# Shaping a minibinder against a death-on-curing family toxin

A lone tyrosine stands at one edge of this binding site, beside a run of methionines and other oily side chains bordered by charged ones. The target is a death-on-curing family toxin from a type II toxin-antitoxin system of Thermoactinomycetaceae, and the sequence used may be one domain of it.

Target sequence: MGRDIRYLTVSEIVEIHMMIMRDYGEGEQAGVMFPDRLESASERPKAVFFEKELYPTIWDKAACLLQSIIQEHIFHNGNKRTGLACMEIFLMLNGYQFRMRNGDTEEFIVNIAMSSEYKGKEGVSNMSQVIQSFTIPISLNR

The binder was a three-helix miniprotein of 83 residues.

Starting design: DDDDDDDDEESVDKFLELMADILYEQFEDENNGESKEELEEMLKEVYEEFIEEFKSEGGKGGSFSFSDILREFFRVAERHFFQ

Here is the predicted structure of the unmutated complex.
């Protein structure tokens, strides 16, 4: 049943960002602020050290992507909303759907930006646990 | 005489195309030749209804409901492939 993991490309992340800013922005400046950080964020979930993935589970990879977009300030504006959307779409690409109440989701996303709990390597692990607990396989969602 | 409206529509169309690609692939085992273009049109209708409702309820309240749109996209895809 294992399919290869499908990752978002830089182009796909930017397309998601532009849509988010169009319909969920309040006229804030859109666009990539730090292109090198965007490229790093797209590659980070694939990171391998001595032939072992640094982010081995889907949840780790989703957390890693989400953390990068929110904390690295990749875009001029909309980093939180873009990060959330990218994480949710990444999960859907790989057969999973994120199911958290919108108010709780907003609190989670704000804490990723503000709380030391979600910084660094331990931050990815903490985020991964939250993401996993609120995510279900698409095949069971019917 | 700015063409901002065309650019906005293009970005949404690209997003909807991405979502149609994702859902078409996710239902690969159920796919019996159903049209991806028809799916994309159905997703556009869902998207427009949600955005219209969001903006008519004052949008500036700051509530972020993107996840609700994704849930409805999945439901529409199920109907498309399982009817």
């Amino acid at each position: 049943m294992g399919r290869d993991i499908r990752y978002l490309t830089v182009s796909e992340i930017v397309e998601i960002h532009m849509m988010i800013m169009r319909d969920y922005g309040e006229g804030e400046q859109a666009g990539v602020m730090f292109p090198d950080r965007l490229e790093s964020a797209s590659e980070r979930p694939k990171a391998v050290f001595f032939e072992k993935e640094l982010y081995p589970t889907i949840w780790d990879k989703a957390a890693c992507l989400l953390q990068s977009i929110i904390q690295e300030h990749i875009f001029h504006n909309g980093n939180k909303r873009t990060g959330l959307a990218c994480m949710e779409i990444f999960l859907m690409l790989n057969g999973y759907q994120f199911r958290m109440r919108n108010g709780d989701t907003e609190e989670f996303i704000v804490n990723i930006a503000m709380s030391s709990e979600y910084k660094g390597k331990e931050g990815v692990s903490n985020m991964s646990q939250v993401i996993q607990s609120f995510t279900i396989p698409i095949s069971l969602n019917r | 005489d700015d063409d901002d409206d065309d650019d906005d529509e293009e970005s949404v169309d690209k997003f909807l195309e991405l979502m149609a690609d994702i859902l078409y692939e996710q239902f690969e085992d159920e796919n019996n030749g159903e049209s991806k273009e028809e799916l994309e049109e159905m997703l556009k209708e869902v998207y427009e209804e949600f955005i219209e409702e969001f903006k008519s309820e004052g949008g500036k309240g700051g509530s972020f409901s993107f996840s609700d749109i994704l849930r409805e996209f999945f439901r529409v895809a199920e109907r498309h492939f399982f009817q």

All structures were computed, and every verdict on binding is a prediction from a score of the modelled interface, not a measurement.

In the starting model, the binder's first helix lay across the target's Met19, Ile89, Met92 and Leu93. Its second helix met the target's Asp23 and Tyr24, while its third reached from that tyrosine past Glu88 to Arg99 and Ile138. Each variant was made from the best design so far and compared with it. Substitutions always refer to the binder.

## 1. I69V

The I69V variant was level with the starting design by the score. The binder's Ile69, in the third helix, only grazed the target's Tyr24, and the shorter valine did the same. Removing one carbon from so marginal a contact apparently mattered little, and the starting design was retained.

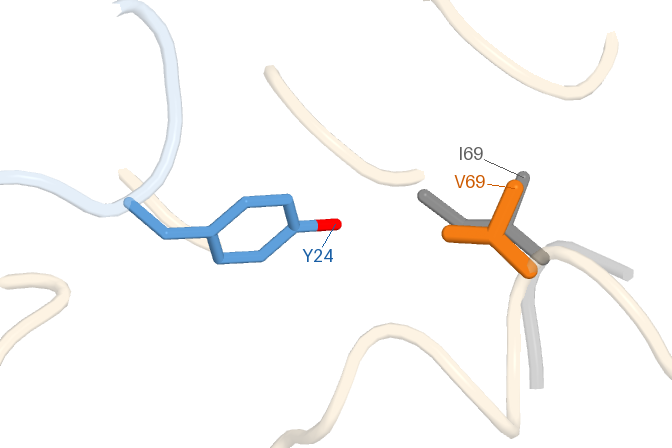
I69V near the target's Tyr24, with the old side chain in gray, the new one in orange and target residues in blue. Here and below, any dashes link polar atoms that lie close in one sampled model; the text counts only contacts that most of the models share.

## 2. L18I and L23F

Combining L18I and L23F in the first helix gave an inferior score. Ile18 rested against the target's Glu12 more fully than leucine had, but Phe23 lacked even leucine's faint contact with the target's Met92. The binder's Gln26 also lost its hydrogen bond to the Met92 backbone. The bulkier ring may have unsettled this stretch, though either substitution could be responsible. Neither was kept.

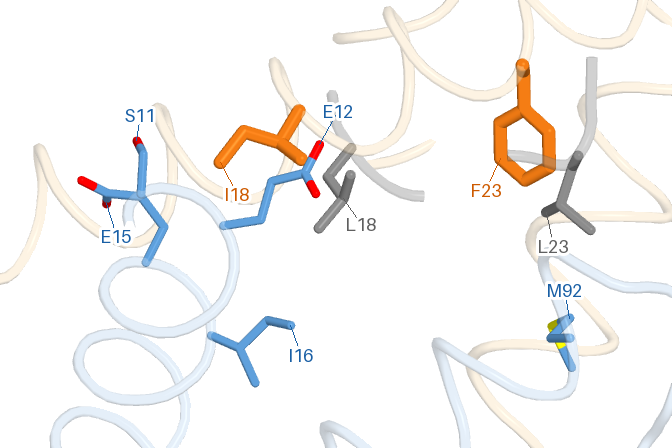
L18I and L23F, with target residues including Glu12, Ile16 and Met92.

## 3. D8G and F66M

With D8G and F66M, the score was essentially unchanged. Gly8 lost the backbone hydrogen bond and most of the contact that aspartate had made with the target's Arg22. In the third helix, Met66 still touched the target's Met19 and Tyr24 but no longer covered Ile20, Ala85 and Ile89. A new salt bridge from the binder's Glu25 to the target's Arg6 may have offset these losses. The starting design stayed in place.

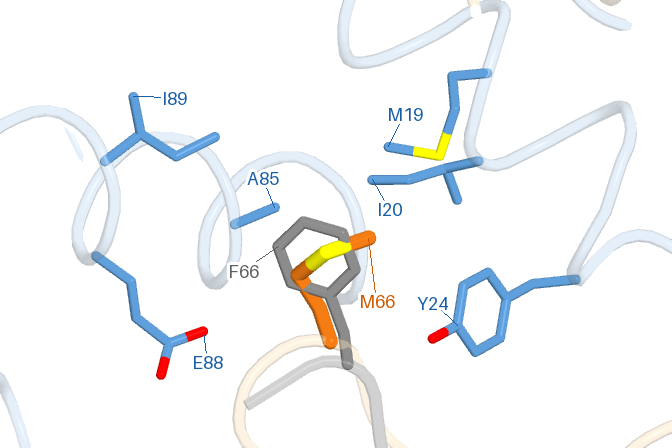
F66M among the target's Met19, Ile20, Tyr24, Ala85 and Ile89.

## 4. E9D and G61A

The variant carrying E9D and G61A was superior by the score. In the first helix, Glu9 had hardly reached the target's Arg22, whereas the shorter aspartate formed a salt bridge with it. Position 61, in a loop, made no lasting target contact as either residue, although alanine can restrict a loop's flexibility. The bridge from the binder's Glu25 to the target's Arg6 appeared here too. The contributions could not be separated, and both substitutions were carried forward.

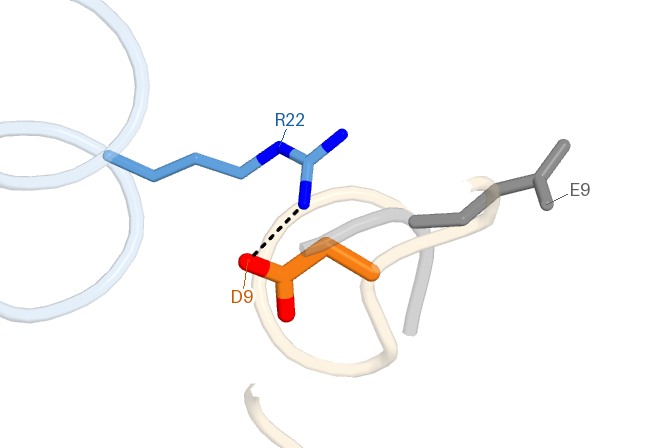
E9D beside the target's Arg22.

## 5. D4E and F15L

D4E together with F15L proved inferior by the score. Glu4, in the opening loop, gave up aspartate's fleeting contact with the target's Met18. Leu15 lay against the target's Met19 just as phenylalanine had, and the binder's Val12 and Phe74 each gained a contact. These changes do not readily explain the decline, though leucine may fill the space less well than a ring. The pair was dropped.

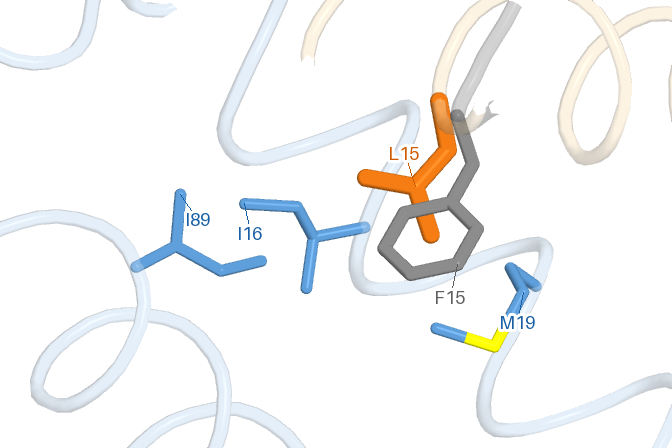
F15L with the target's Ile16, Met19 and Ile89.

## 6. S67N and D68N

The score ranked S67N with D68N as inferior to the best design so far. At the start of the third helix, Asn67 preserved serine's hydrogen bond to the target's Glu88, but Asn68 lost aspartate's bond to Asn102. A charged carboxylate generally accepts hydrogen bonds more strongly than a neutral amide, which may account for this. The binder's Gln26 also let go of the target's Leu93 backbone. Both substitutions were discarded.

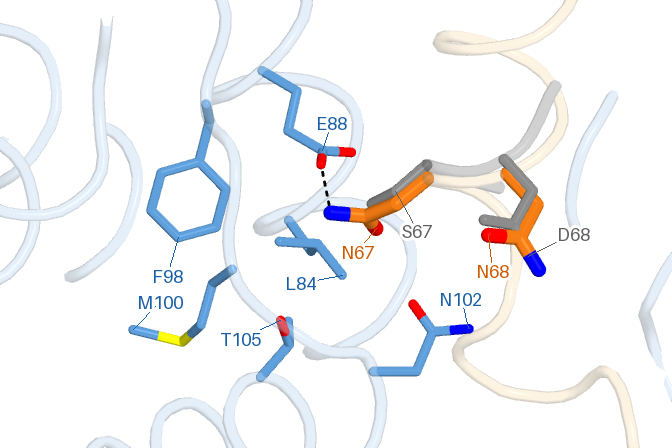
S67N and D68N, with target residues including Glu88, Met100 and Asn102.

## 7. F74V

On its own, F74V was far superior by the score. In the third helix, Phe74 had leaned on the target's Ile138, while valine only brushed Met92, Gln97 and Ile138. The binder's Phe27 now settled against Ile138 and its Arg71 against the target's Arg99, although a salt bridge from the binder's Glu30 to the target's Arg142 disappeared.

The large ring had probably kept its neighbors from fitting closely, so a side chain can touch the target and still be in the way. This variant became the best design so far.

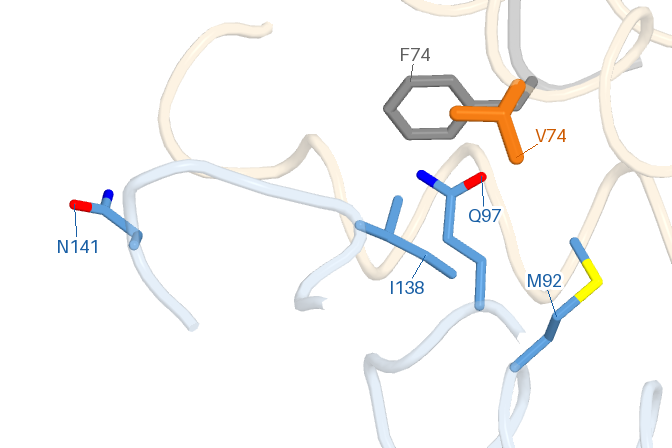
F74V with the target's Met92, Gln97, Ile138 and Asn141.

## 8. F27A and Y47F

Pairing F27A with Y47F produced a variant that was inferior by the score. Ala27, in the first helix, could not reproduce the ring's contacts with the target's Ile138 and Ser139. In the second helix, Phe47 still lay against the target's Met19 and Asp23, but had no hydroxyl to hydrogen-bond with the aspartate. The binder's Lys55 lost its salt bridge to Asp23 as well. Either site could have caused the decline, and neither substitution was kept.

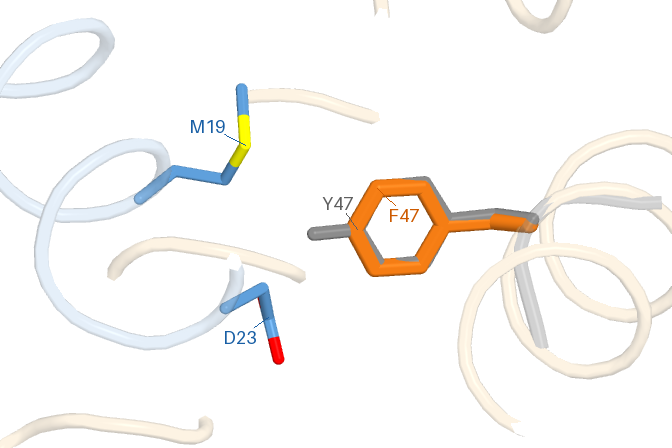
Y47F beside the target's Met19 and Asp23.

## 9. F64Y and S65N

F64Y and S65N together were superior by the score. The binder's Phe64, in the loop before the third helix, had made no stable target contact, whereas Tyr64 nestled against the target's Tyr24 and Arg81. Position 65 exchanged a hydrogen bond to the target's Asn102 for one to Tyr24. An aromatic ring with a polar tip suits both tyrosine and arginine as neighbors, but the credit belongs to the pair. Both were carried forward.

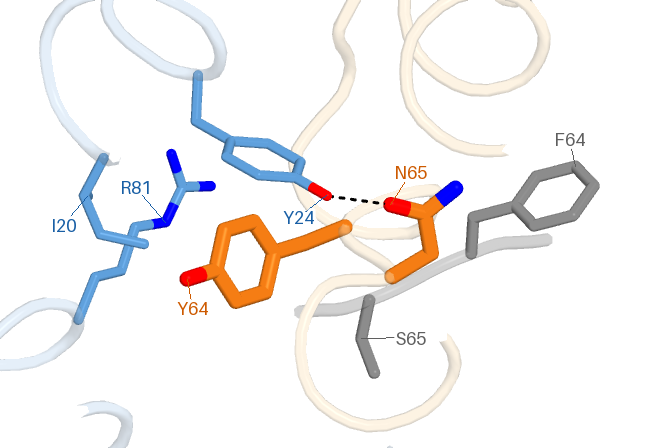
F64Y and S65N with the target's Ile20, Tyr24 and Arg81, the old binder laid onto the new pose.

## 10. S11L and D68N

An inferior score followed from S11L with D68N. In the first helix, Leu11 kept serine's contacts with the target's Met18 and Met19 and added Glu15. Asn68 again failed to hold the hydrogen bond to the target's Asn102, while the binder's Lys55 parted from Asp23 and its Tyr64 from Arg81. Two declines involving D68N cast suspicion on it, although it was never tested alone. The pair was set aside.

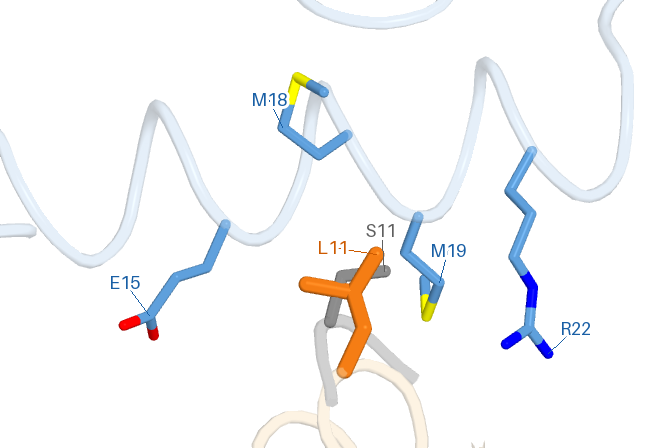
S11L with the target's Glu15, Met18, Met19 and Arg22.

## 11. F27L and S67H

The F27L and S67H variant was inferior by the score. Leu27 still touched the target's Ser139 but no longer Ile138. His67 kept the hydrogen bond to the target's Glu88, added one to the Met100 backbone and pressed against Phe98. Nearby, however, the binder's Arg71 lost its hydrogen bond to the target's Asn102. Histidine may have gained its contacts at a neighbor's expense, or the smaller residue at 27 may have been the cost. Neither was adopted.

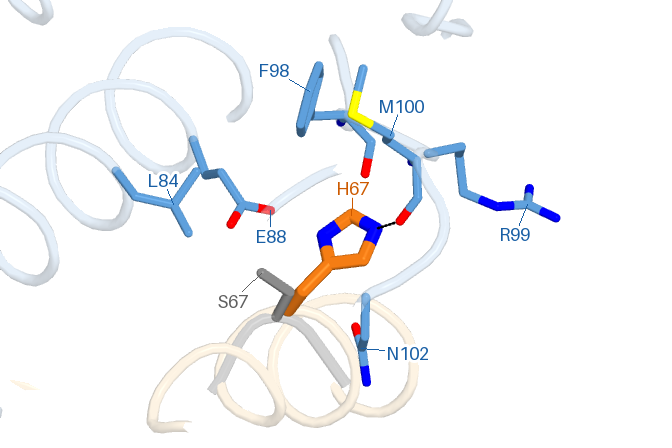
S67H with target residues including Glu88, Phe98, Met100 and Asn102.

## 12. L18W

By the score, L18W alone was inferior. Leucine had just skimmed the target's Glu12 and Ile89, while tryptophan spread over both and over Leu8 and Ile16. Earlier in the same helix, the binder's Ser11 came away from the target's Met18 and Met19, and its Lys14 from Glu15. The large indole seems to have wedged that part of the helix away, outweighing its own added contacts. Leucine was retained.

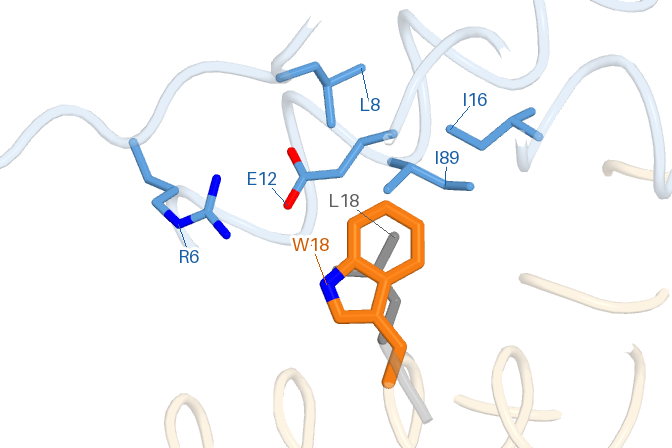
L18W with the target's Arg6, Leu8, Glu12, Ile16 and Ile89.

## 13. L18W and F27L

When L18W was joined by F27L, the result was far inferior to the best design so far by the score. Tryptophan made the same contacts as before, with the same losses at the binder's Ser11 and Lys14. Leu27 reached both Ile138 and Ser139 of the target, as phenylalanine had, so contacts alone do not explain the steeper fall. The comparison with L18W alone suggests that leucine was a poorer fit at 27, at least in this setting. The variant was dropped.

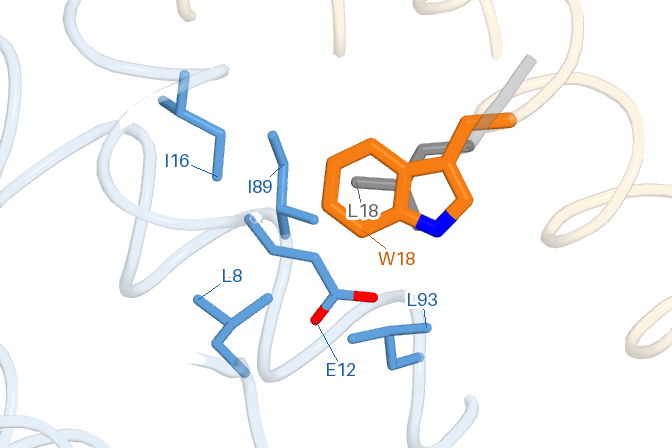
L18W with the target's Leu8, Glu12, Ile16, Ile89 and Leu93.

## 14. S63I and S67H

S63I combined with S67H came out inferior by the score. Ile63 gave a previously unengaged loop position contacts with the target's Leu84 and Glu106, and His67 repeated its earlier interactions. However, the binder's Tyr64 moved from the target's Tyr24 and Arg81 to Asn102 and Gly103, and the binder's Arg71 again lost its bond to Asn102. The new contacts may have displaced more useful ones. Both serines were kept.

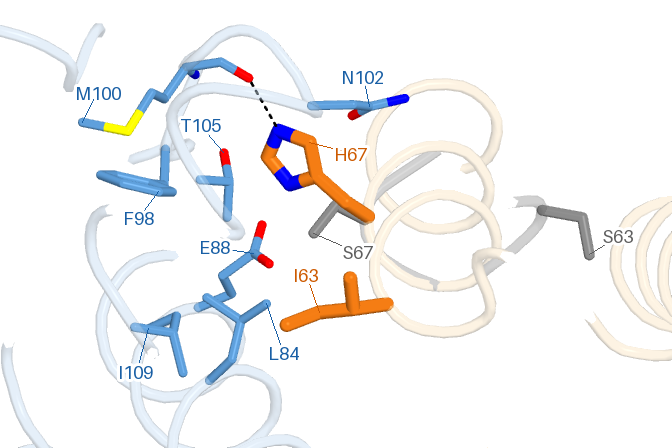
S63I and S67H, with target residues including Leu84, Glu88, Phe98 and Met100.

## 15. D9Y and F82H

D9Y with F82H scored on a par with the best design so far. Tyr9 gave up the salt bridge and made only glancing contact with the target's Arg22. Position 82, near the end of the third helix, stayed clear of the target as either residue. The bridge therefore appeared dispensable here, a reason for caution in crediting it with the earlier gain. The variant was not adopted.

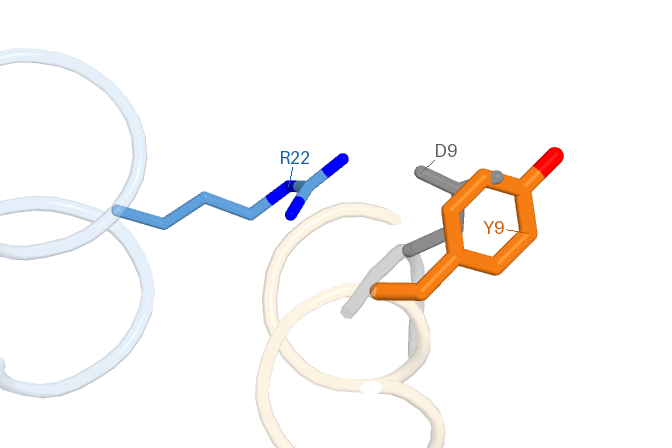
D9Y beside the target's Arg22.

## 16. L23V and L70P

The variant with L23V and L70P was far inferior by the score. The binder's Leu23 had lightly touched the target's Met92, and its Leu70 had lain against Glu88 and Met92. The new complex could not be modelled reliably, so its contacts are unknown. Proline lacks the backbone hydrogen that a helix needs and probably disrupted the third helix, though valine may have contributed. Both were discarded.

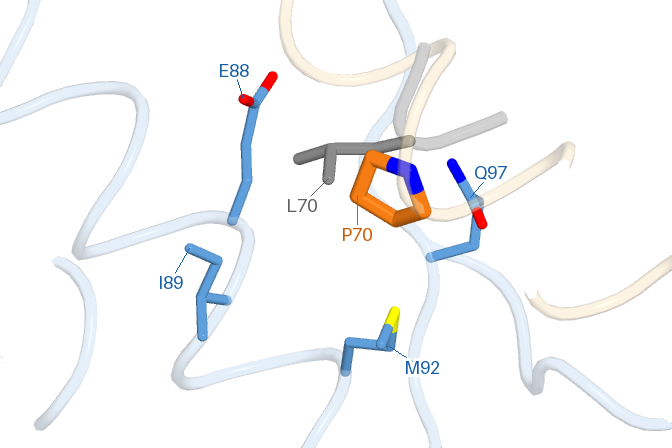
L70P with the target's Glu88, Ile89, Met92 and Gln97.

## 17. F15S and Y64L

Together, F15S and Y64L were far inferior by the score. Ser15 hydrogen-bonded to the backbone of the target's Glu15 and still touched its Met19, but no longer reached Ile89. The binder's own Met19 lost contact with the target's Ile89 and Met92. Leu64 left the target's Tyr24 and Arg81 for Thr105 and Glu106. Removing both rings seems to have loosened two parts of the interface at once, and neither substitution was kept.

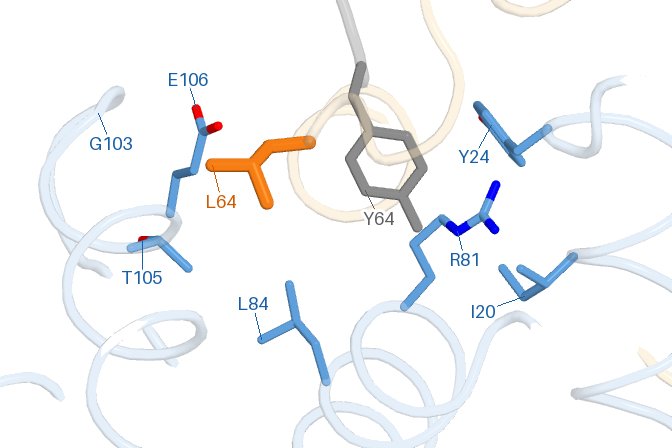
Y64L with target residues including Tyr24, Arg81, Thr105 and Glu106.

## What this target wants from a binder

The best design overall was variant 9, which carried E9D, G61A, F64Y, S65N and F74V. It was far superior to the start by the score, with a confidently predicted interface.

Final design: DDDDDDDDDESVDKFLELMADILYEQFEDENNGESKEELEEMLKEVYEEFIEEFKSEGGKAGSYNFSDILREFVRVAERHFFQ

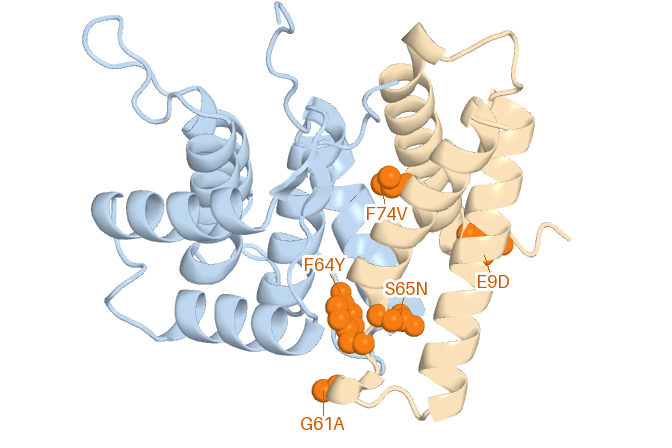
The whole final complex, with the target in pale blue, the binder in pale orange and side chains that differ from the start as orange spheres.

The predictions favor a hydrophobic center, with the binder's Phe15, Met19, Ile22, Phe66 and Leu70 covering the target's Met19, Ile20, Ile89, Met92 and Leu93. Near the target's Ile138, they favor a small valine at binder position 74, the clearest single gain, alongside phenylalanine at 27. Around the target's Tyr24, they favor the binder's Tyr64 and Asn65 as a pair, next to its Ile51 and Phe54.

At the polar rim, the preferred models kept the binder's Tyr47 and Lys55 on the target's Asp23, a small Ser67 on Glu88, and Asp68 and Arg71 on Asn102. Binder positions 8, 9, 69 and 82 appeared tolerant of the changes tried, as did 66 of methionine.

The predictions argue against tryptophan at binder position 18 and phenylalanine at 74. Less certainly, since these came in pairs, they disfavor smaller residues at 15 and 27, larger ones at 67, asparagine at 68 and proline within the third helix. Extra contacts repeatedly failed to improve predicted binding when neighboring residues lost theirs.